Reading a minibinder interface on the acyltransferase YncA

The surface this binder covers on YncA, an L-amino acid N-acyltransferase from Bacteroidota, combines hydrophobic side chains from strands and helices with a pair of acidic residues and loops bearing arginines and a tryptophan.

Target sequence: MEKITIRDVRKEDCPRIMELIQELAVYEKAPEAVTVTFEEFEAAGFGENPVWKAFAAVHTDNDQETIVGFALYYVRYSTWKGCRLYLEDLVVTESFRGKRIGHLLFERLFEEVREKKFNGINWQVLEWNEPAIRFYKKLNASFDPEWWNASIDF

Starting binder, 68 residues: QPSPAELAQILRKLKIPAALIDDEEEIKEMGKYAGKQMRENGFSEEQIRAVLRFFGVTPEEYYAYLAQ

Co-folded model of the target and the binder:
């Protein structure tokens, strides 16, 4: 019997999480864009000073378990509002899209916000992605387009 | 012309809504919309095809969408 469950990502899940991060065909044309090594990624979640936490969507079929999606976040500190959940990545493998798995992951993120008493949740959306923006407005998301994301690479 | 790194960042930002939308046709419509926006912003046909594949959109579906 098939089912989807949500649980905490474990250290042993990291190889599969990295597979999902790299699933997209476009990364094959920009290999240098993903510069983190597996060892660095694993340590960032399960080392002595963890930075990220994640939840896995697990599909079970006849006792075979497969991770088919995940949500990964880190804590972003606002000097005005305190700790907030910053959603870095939310992935559902292609064959499992449209099955409300992303909603289950998002509900778990909302539960995490309440449990950790975070002030809220943040993520990014492309400014031209009108379909996504319309969807997020149904979730009562607010948008603040006045702020640019500036960066310098070293 | 946009770089491979810029394409990768765009796809990263498309993954979250692609995971959340629960209707397969709505997911494909977002992919077609994204492909059209990329074309208008100078992305190559190869770069656009990568995004279309991510959304499960066939070339036939995409070109039909553009003809509207």
């Amino acid at each position: 019997m098939e089912k989807i469950t949500i649980r905490d990502v474990r250290k042993e899940d990291c190889p599969r999480i990295m597979e999902l991060i790299q699933e997209l065909a476009v990364y094959e044309k920009a290999p240098e864009a993903v510069t983190v090594t597996f060892e660095e990624f694993e340590a960032a979640g399960f080392g002595e000073n963890p930075v990220w936490k994640a939840f896995a969507a697990v599909h079970t079929d006849n006792d075979q378990e497969t991770i088919v999606g995940f949500a990964l976040y880190y804590v972003r500190y606002s000097t005005w509002k305190g700790c907030r959940l910053y959603l870095e990545d939310l992935v559902v493998t292609e064959s499992f899209r449209g099955k409300r798995i992303g909603h289950l992951l998002f509900e778990r993120l909302f539960e995490e916000v309440r449990e950790k008493k975070f002030n809220g949740i943040n993520w990014q959306v492309l400014e031209w992605n009108e379909p996504a923006i319309r969807f997020y407005k149904k979730l009562n998301a607010s948008f603040d387009p006045e702020w640019w994301n500036a960066s310098i690479d070293f | 012309q946009p770089s491979p790194a810029e394409l990768a960042q765009i796809l990263r930002k498309l993954k979250i809504p692609a995971a959340l939308i629960d209707d397969e046709e709505e997911i494909k419509e977002m992919g077609k919309y994204a492909g059209k926006q990329m074309r208008e912003n100078g992305f190559s046909e190869e770069q656009i095809r990568a995004v279309l594949r991510f959304f499960g959109v066939t070339p036939e579906e995409y070109y039909a969408y553009l003809a509207q």

The binder's first helix lies against target Leu24, Leu90, Phe106, Leu126 and Phe135. The following loop reaches target Arg100, the second helix covers target Trp128 and Pro131, and the third meets target Arg97. All structures and outcomes here come from computational prediction, and none has been confirmed by experiment.

Each mutant is made from, and compared with, the current lead, the best design so far. Swapped residues always belong to the binder, and the partners they touch belong to the target.

Q: In the starting binder, Pro17 rests against target Ala132 and Tyr136, Ala19 meets Leu90, Val92 and the Gly102 backbone, and Glu26 grazes Lys138. What do P17W, A19S and E26Q do?

A: Predicted affinity falls, and the starting design remains the current lead. The mutant cannot be placed reliably on the target, so contacts offer no explanation. Tryptophan may simply be too bulky for the proline's site.

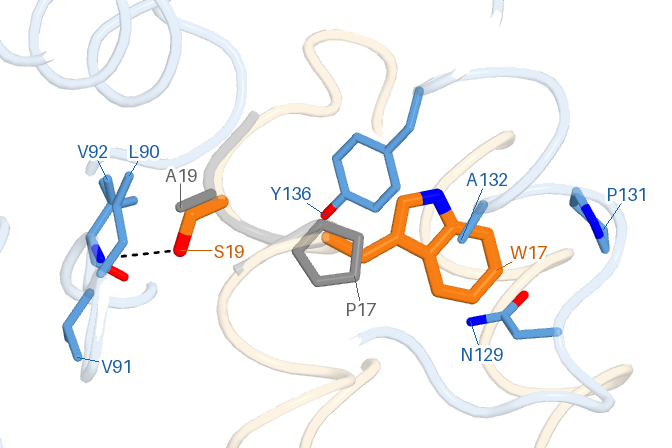
Swaps A19S and P17W near target Leu90, Val92, Ala132 and Tyr136, with old side chains gray, new ones orange and target residues blue. Here and below, any dashes link polar atoms that lie close in one sampled model; the discussion ignores those that don't recur across predictions.

Q: Binder Tyr33, in the second helix, touches target Trp128, Glu130 and Pro131 and hydrogen-bonds to Glu130. Asn41 has no steady partner, and Phe55 brushes Arg97. How do Y33A, N41Q and F55L fare?

A: The mutant outperforms in silico and becomes the current lead. Ala33 keeps only Pro131, Gln41 grazes Trp128, and Leu55 has no steady contact. Binder Asp22 gains contacts with target Gly98 and Lys99, so the binder may settle differently, though no single swap can take the credit.

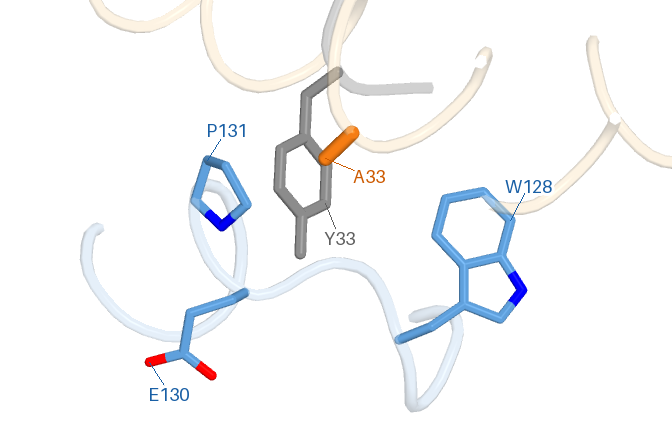
Y33A beside target Trp128, Glu130 and Pro131.

Q: Binder Ile16 lies against target Leu87 and Leu90, and Ile21 against Phe135. What follows from I16M and I21L?

A: The pair is predicted to be tolerated, with about the same result, and is not carried forward. Met16 additionally reaches Phe106, Trp123 and Tyr136, and Leu21 adds Pro131. Both stay hydrophobic, which probably suits this patch, while losses elsewhere may offset the added contact.

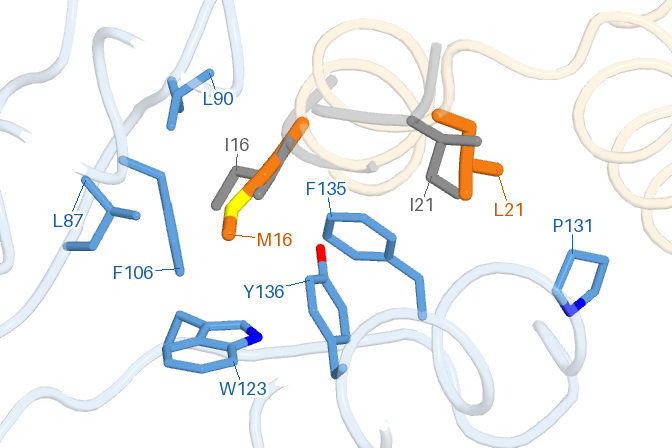
I16M and I21L among target Leu87, Leu90, Phe106, Trp123 and Phe135.

Q: In the third helix, Arg53 skims target Tyr27, Glu28 and Glu94. Phe54 sits against Leu24 and Arg97, its backbone hydrogen-bonded to that arginine. What about R53W with F54D?

A: This is expected to be a weaker binder. Trp53 meets Ala25, while Asp54 keeps the backbone bond and forms a salt bridge with Arg97 but leaves Leu24. An added charge pair may not repay the loss of aromatic packing.

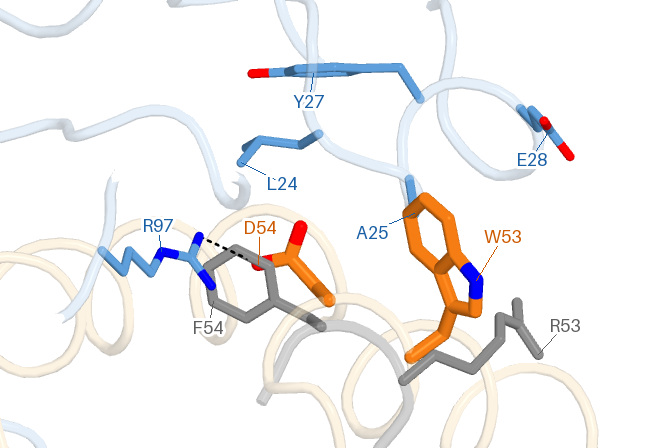
F54D and R53W near target Leu24, Ala25 and Arg97.

Q: Binder Pro17 touches target Ala132. Asp22, in the loop, meets Gly98, hydrogen-bonds to the backbone of Lys99 and Arg100, and pairs with the Arg100 charge. What happens with P17Y and D22W?

A: Predicted affinity falls sharply. No dependable bound arrangement emerges, so we can only suspect crowding by the two rings and loss of the aspartate's charge.

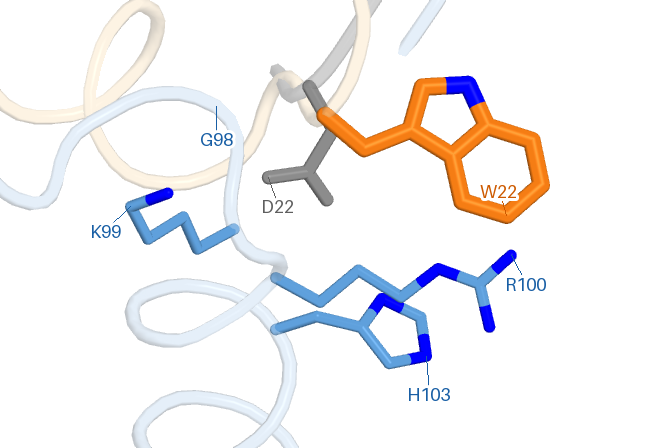
D22W beside target Gly98, Lys99, Arg100 and His103.

Q: Binder Lys13 lies along target Leu126, with Pro17 at Ala132 and Asp22 at the Arg100 loop. Where do K13W, P17D and D22Y take us?

A: The combination is predicted to be severely damaging, and again its placement is uncertain. Possible costs include putting a carboxylate into a largely nonpolar site and removing one from beside an arginine.

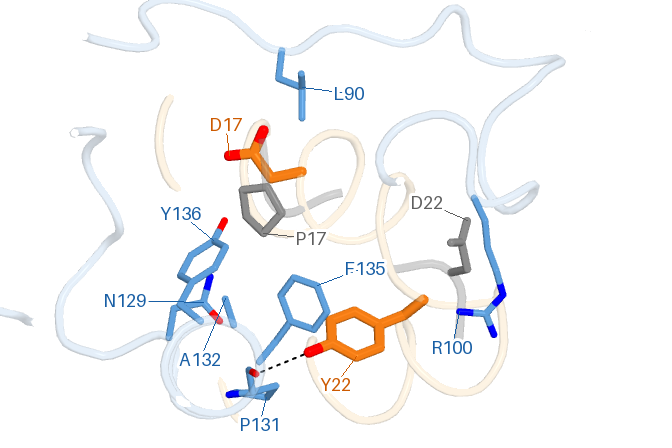
D22Y and P17D with target Arg100, Ala132, Phe135 and Tyr136.

Q: Binder Glu29, in the second helix, touches target Pro131 and forms a salt bridge with Arg134, while Asp22 holds Arg100. How does a mutant with D22S and E29P compare?

A: It underperforms in silico. Ser22 only grazes Gly98, and Pro29 keeps Pro131 alone. Losing both salt bridges is a plausible cause, and proline may also strain the helix.

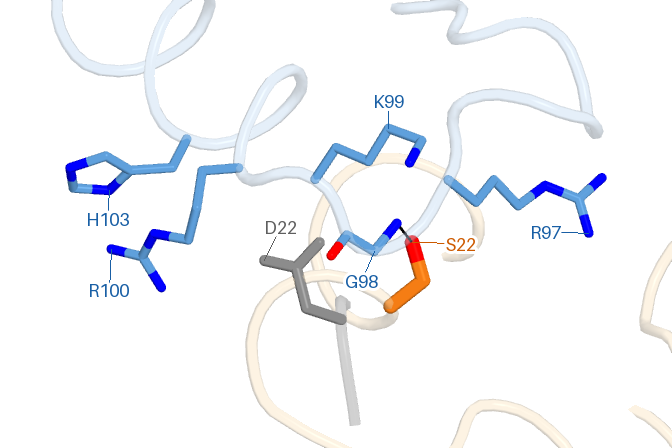
D22S beside target Gly98, Lys99 and Arg100.

Q: Binder Leu7 brushes target Glu28, Leu14 presses against Leu126, and Arg53 lightly meets Tyr27, Glu28 and Glu94. What do you expect from L7K, L14A and R53A?

A: The mutant is expected to be a much weaker binder. Ala53 settles against Tyr27, but Lys7 and Ala14 have no steady partners. Removing two leucines probably strips useful hydrophobic surface from the first helix.

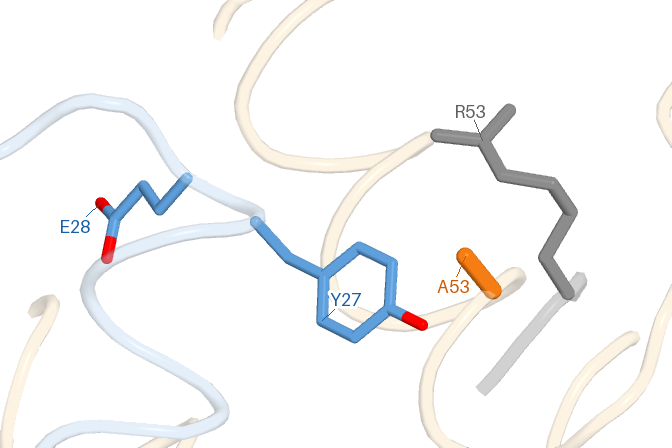
R53A near target Tyr27 and Glu28.

Q: Binder Lys15 touches target Leu24 and Val91 and forms a salt bridge with Asp89. Ala19 sits against Leu90, Val91 and Val92. What comes of K15Y and A19I?

A: Predicted affinity falls steeply. Tyr15 keeps Val91 and hydrogen-bonds to the Val92 backbone, and Ile19 adds Gly102. Yet binder Asp22 loses target Gly98 and Lys99, suggesting that extra bulk against the strand displaces the neighbouring loop.

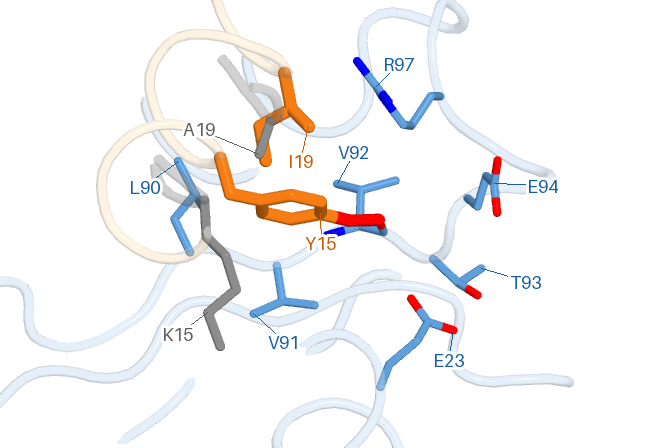
A19I and K15Y along target Leu90, Val91 and Val92.

Q: Take Lys15 again, with its partners Leu24, Val91 and Asp89, together with Phe54, which meets Leu24 and Arg97. What do K15A and F54Y do?

A: They are predicted to be advantageous, and both enter the current lead. Ala15 keeps Leu24, and Tyr54 adds Tyr27 to the old ring's contacts. Binder Arg12 now pairs with target Asp89, perhaps making the lysine dispensable, and binder Ala19 regains a backbone hydrogen bond with target Gly102. The two swaps' contributions cannot be separated.

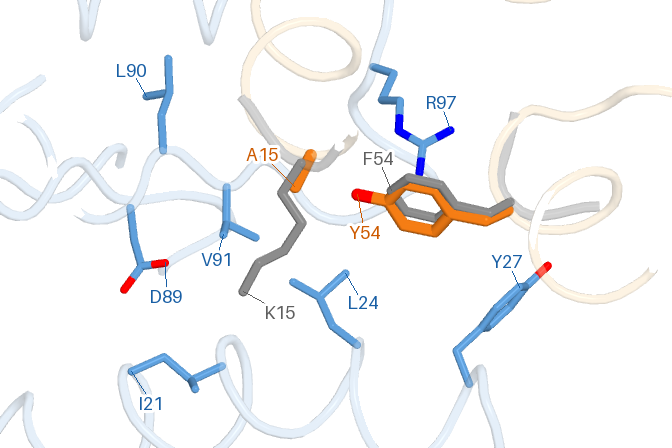
F54Y and K15A with target Leu24, Tyr27, Asp89 and Arg97.

Q: Binder Pro4 rests on target Ala30, Ile21 on Phe135, and Asp22 on Gly98 and Arg100. How do P4E, I21Q and D22G turn out?

A: The mutant underperforms by a wide margin in silico. Glu4 keeps Ala30 but approaches the like charge of Glu28, Gln21 stays on Phe135, and Gly22 hardly reaches the target. Repulsion, a more polar partner for the ring and the lost salt bridge could all contribute.

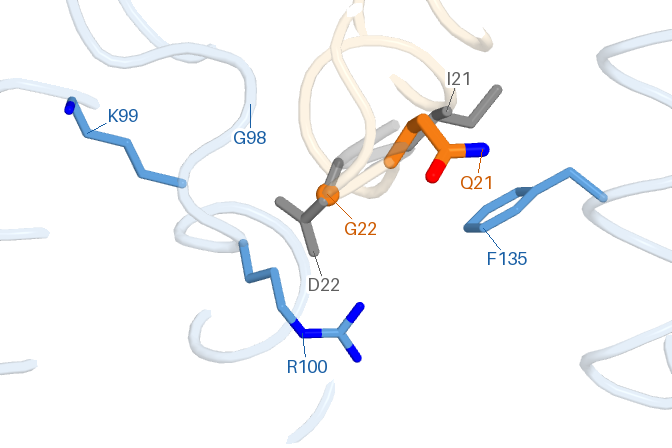
D22G and I21Q near target Gly98, Arg100 and Phe135.

Q: Binder Met30 lies over target Asn129 and Pro131, while Tyr63, in the fourth helix, has no steady partner. What is the effect of M30Q and Y63R?

A: Predicted affinity falls. Gln30 keeps both contacts and even hydrogen-bonds to Asn129, and Arg63 stays off the interface. The new bond may not cover the cost of taking an amide out of water, although an indirect effect of Y63R is possible.

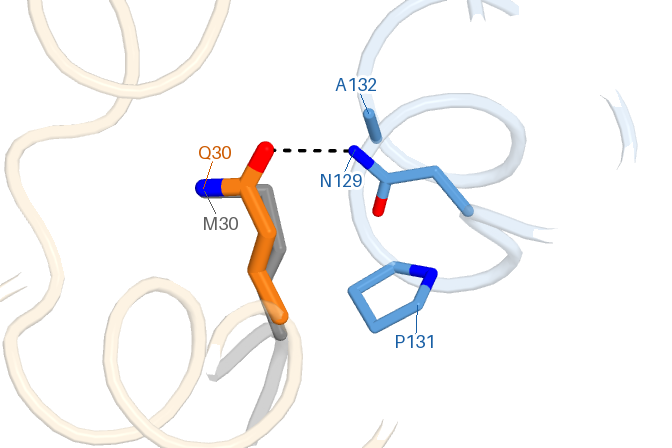
M30Q beside target Asn129, Pro131 and Ala132.

Q: Binder Asp22 engages both the backbone and the charge of target Arg100, and Met30 covers Asn129 and Pro131. What if we make D22E and M30F?

A: The pair is predicted to be highly damaging. Glu22 keeps the salt bridge but loses the backbone bond and Gly98. Phe30 trades Asn129 for Ala132, which binder Pro17 no longer touches. Length and shape seem to matter even when charge and hydrophobicity are preserved.

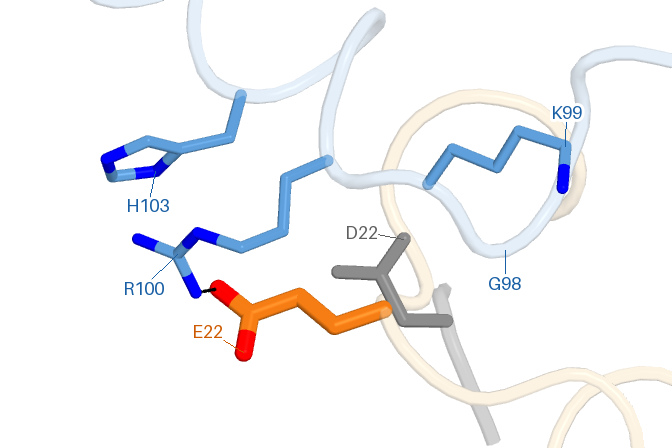
D22E with target Gly98, Lys99, Arg100 and His103.

Q: Binder Arg12 pairs with target Glu88 and Asp89, Leu20 nestles among Leu90, Gly102, Phe106 and Phe135, and Ile21 touches Phe135. How do R12K, L20K and I21A fare?

A: A far weaker binder is expected. Lys12 preserves both salt bridges and Ala21 still meets Phe135. Lys20 stays by the phenylalanines but leaves Leu90 and Gly102, reaching Leu139 and hydrogen-bonding to His103. A charge in this hydrophobic pocket is a likely cost, though it is not tested alone.

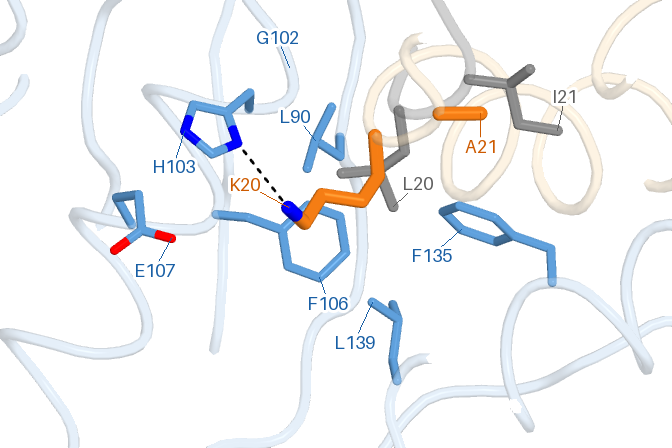
L20K and I21A among target Leu90, His103, Phe106 and Phe135.

Q: With binder Pro17 against target Ala132, and Met30 against Asn129 and Pro131, what do P17L and M30K bring?

A: The mutant underperforms in silico. Leu17 adds Phe135 and Tyr136, with a hydrogen bond from its backbone to the tyrosine, while Lys30 loses Asn129. Binder Asp22 also loses its bond to the target Arg100 backbone, so local gains may be outweighed by a poorer fit nearby.

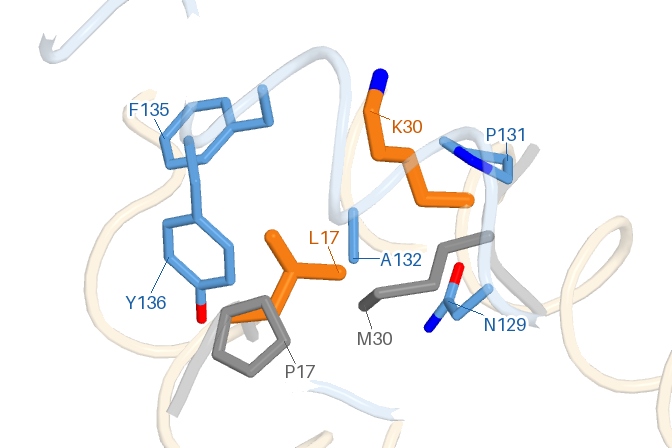
P17L and M30K near target Asn129, Pro131, Phe135 and Tyr136.

Q: Binder Pro4, at the start of the first helix, touches target Ala30, and Met38, in the second, has no steady contact. What happens with P4D and M38L?

A: Predicted affinity rises, and this mutant becomes the current lead. Asp4 only skims Val26, Lys29 and Ala30, and Leu38 grazes Trp128, which explains little. The benefit may be indirect, since binder Leu7, Ile10 and Pro17 gain contact with target Val26, Leu126 and Tyr136, respectively.

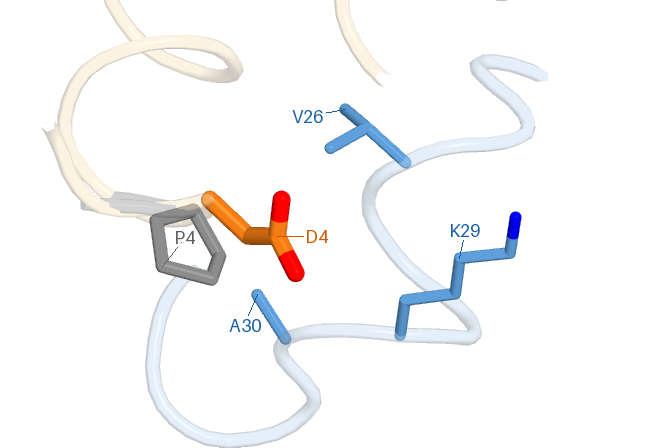
P4D beside target Val26, Lys29 and Ala30.

Q: Binder Ile21 meets target Phe135, Met30 meets Asn129 and Pro131, and Gln37 lies on Trp128. Where do I21S, M30K and Q37Y leave us?

A: They are predicted to be strongly damaging. Ser21 makes only glancing contact with Gly98 and Phe135. Lys30 lies against Pro131, Ala132 and Phe135, its backbone bonded to Asn129, and Tyr37 keeps Trp128. Replacing hydrophobic cover around Phe135 with polar and charged groups is a plausible cause.

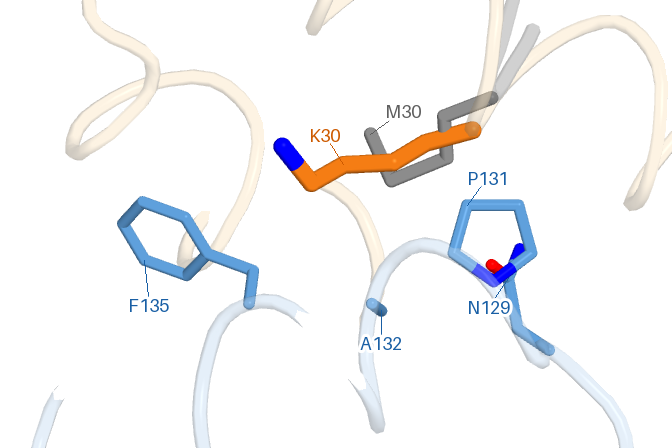
M30K among target Asn129, Pro131, Ala132 and Phe135.

Q: Binder Asp4 skims target Val26, Lys29 and Ala30, and Leu14 sits on Leu126. What do you make of D4E and L14Y?

A: This is expected to be a weaker binder. Glu4 rests on Ala30, while Tyr14 keeps Leu126, adds Asn129 and hydrogen-bonds to Trp128. Binder Ala34 loses that tryptophan, so the larger ring may interfere with the second helix's seating.

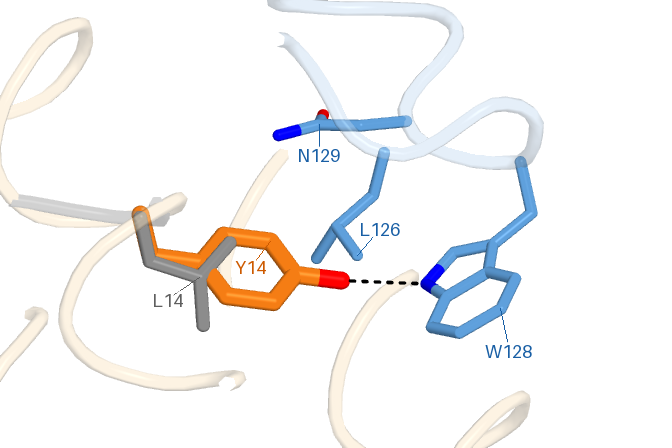
L14Y with target Leu126, Trp128 and Asn129.

Q: Binder Leu7 lies against target Val26, and Gln37 against Trp128. How do L7R and Q37A compare?

A: Predicted affinity falls, and the current lead stands. Arg7 moves from Val26 to Glu28, while Ala37 still touches Trp128. The lost hydrophobic contact, or thinner cover on the tryptophan, may be responsible.

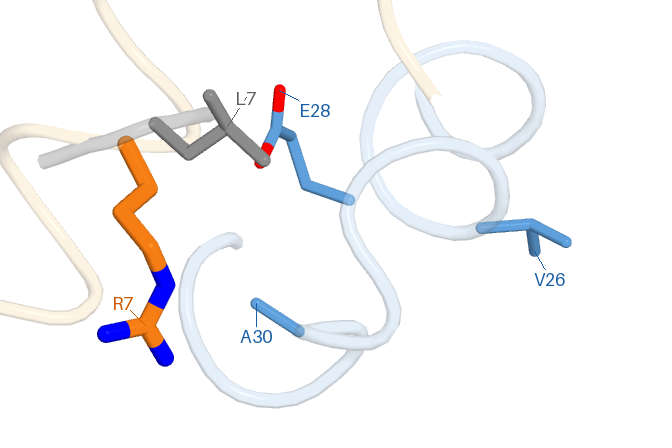
L7R near target Val26, Glu28 and Ala30.

The best design in the series carries P4D, K15A, Y33A, M38L, N41Q, F54Y and F55L. It far outperforms the start in silico, and its interface is predicted with confidence.

Final binder: QPSDAELAQILRKLAIPAALIDDEEEIKEMGKAAGKQLREQGFSEEQIRAVLRYLGVTPEEYYAYLAQ

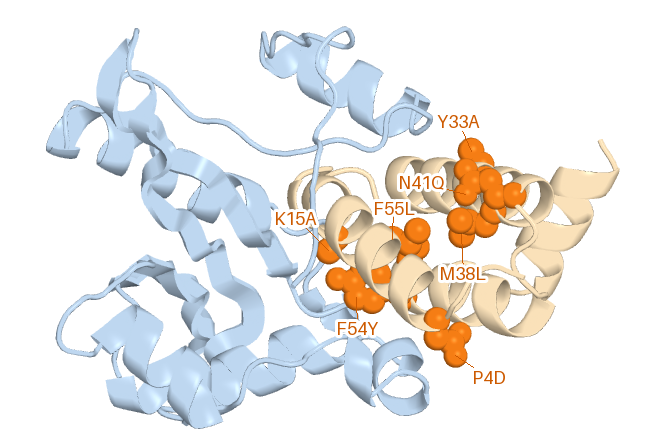
The whole final complex, with the target pale blue, the binder pale orange and side chains that differ from the start as orange spheres.

What does YncA want from a binder? The predictions favor a hydrophobic face on the first helix: binder Leu7 and Leu11 at target Val26, Ile10 and Leu14 at target Leu126, Ile16 at target Leu90, and Leu20 by target Phe106 and Phe135. Binder Ile21 and Met30 extend this cover over target Phe135 and Pro131, while binder Ala34 and Gln37 meet target Trp128. Methionine at 16 with leucine at 21 is tolerated. Compact residues are favored at binder positions 15, 17 and 19, and an aromatic ring at 54, against target Leu24 and Arg97.

Around that face, the predictions favor binder Arg12 beside target Glu88 and Asp89, and binder Asp22 beside target Arg100. Every mutant replacing Pro17, Asp22 or Met30 underperforms, though always with other swaps present. The modelled results argue against bulk at 17 or 19, charge at 7 or 20, and polar replacements at 21 or 30. They also caution against judging a swap by its own new contacts, because it may cost others elsewhere.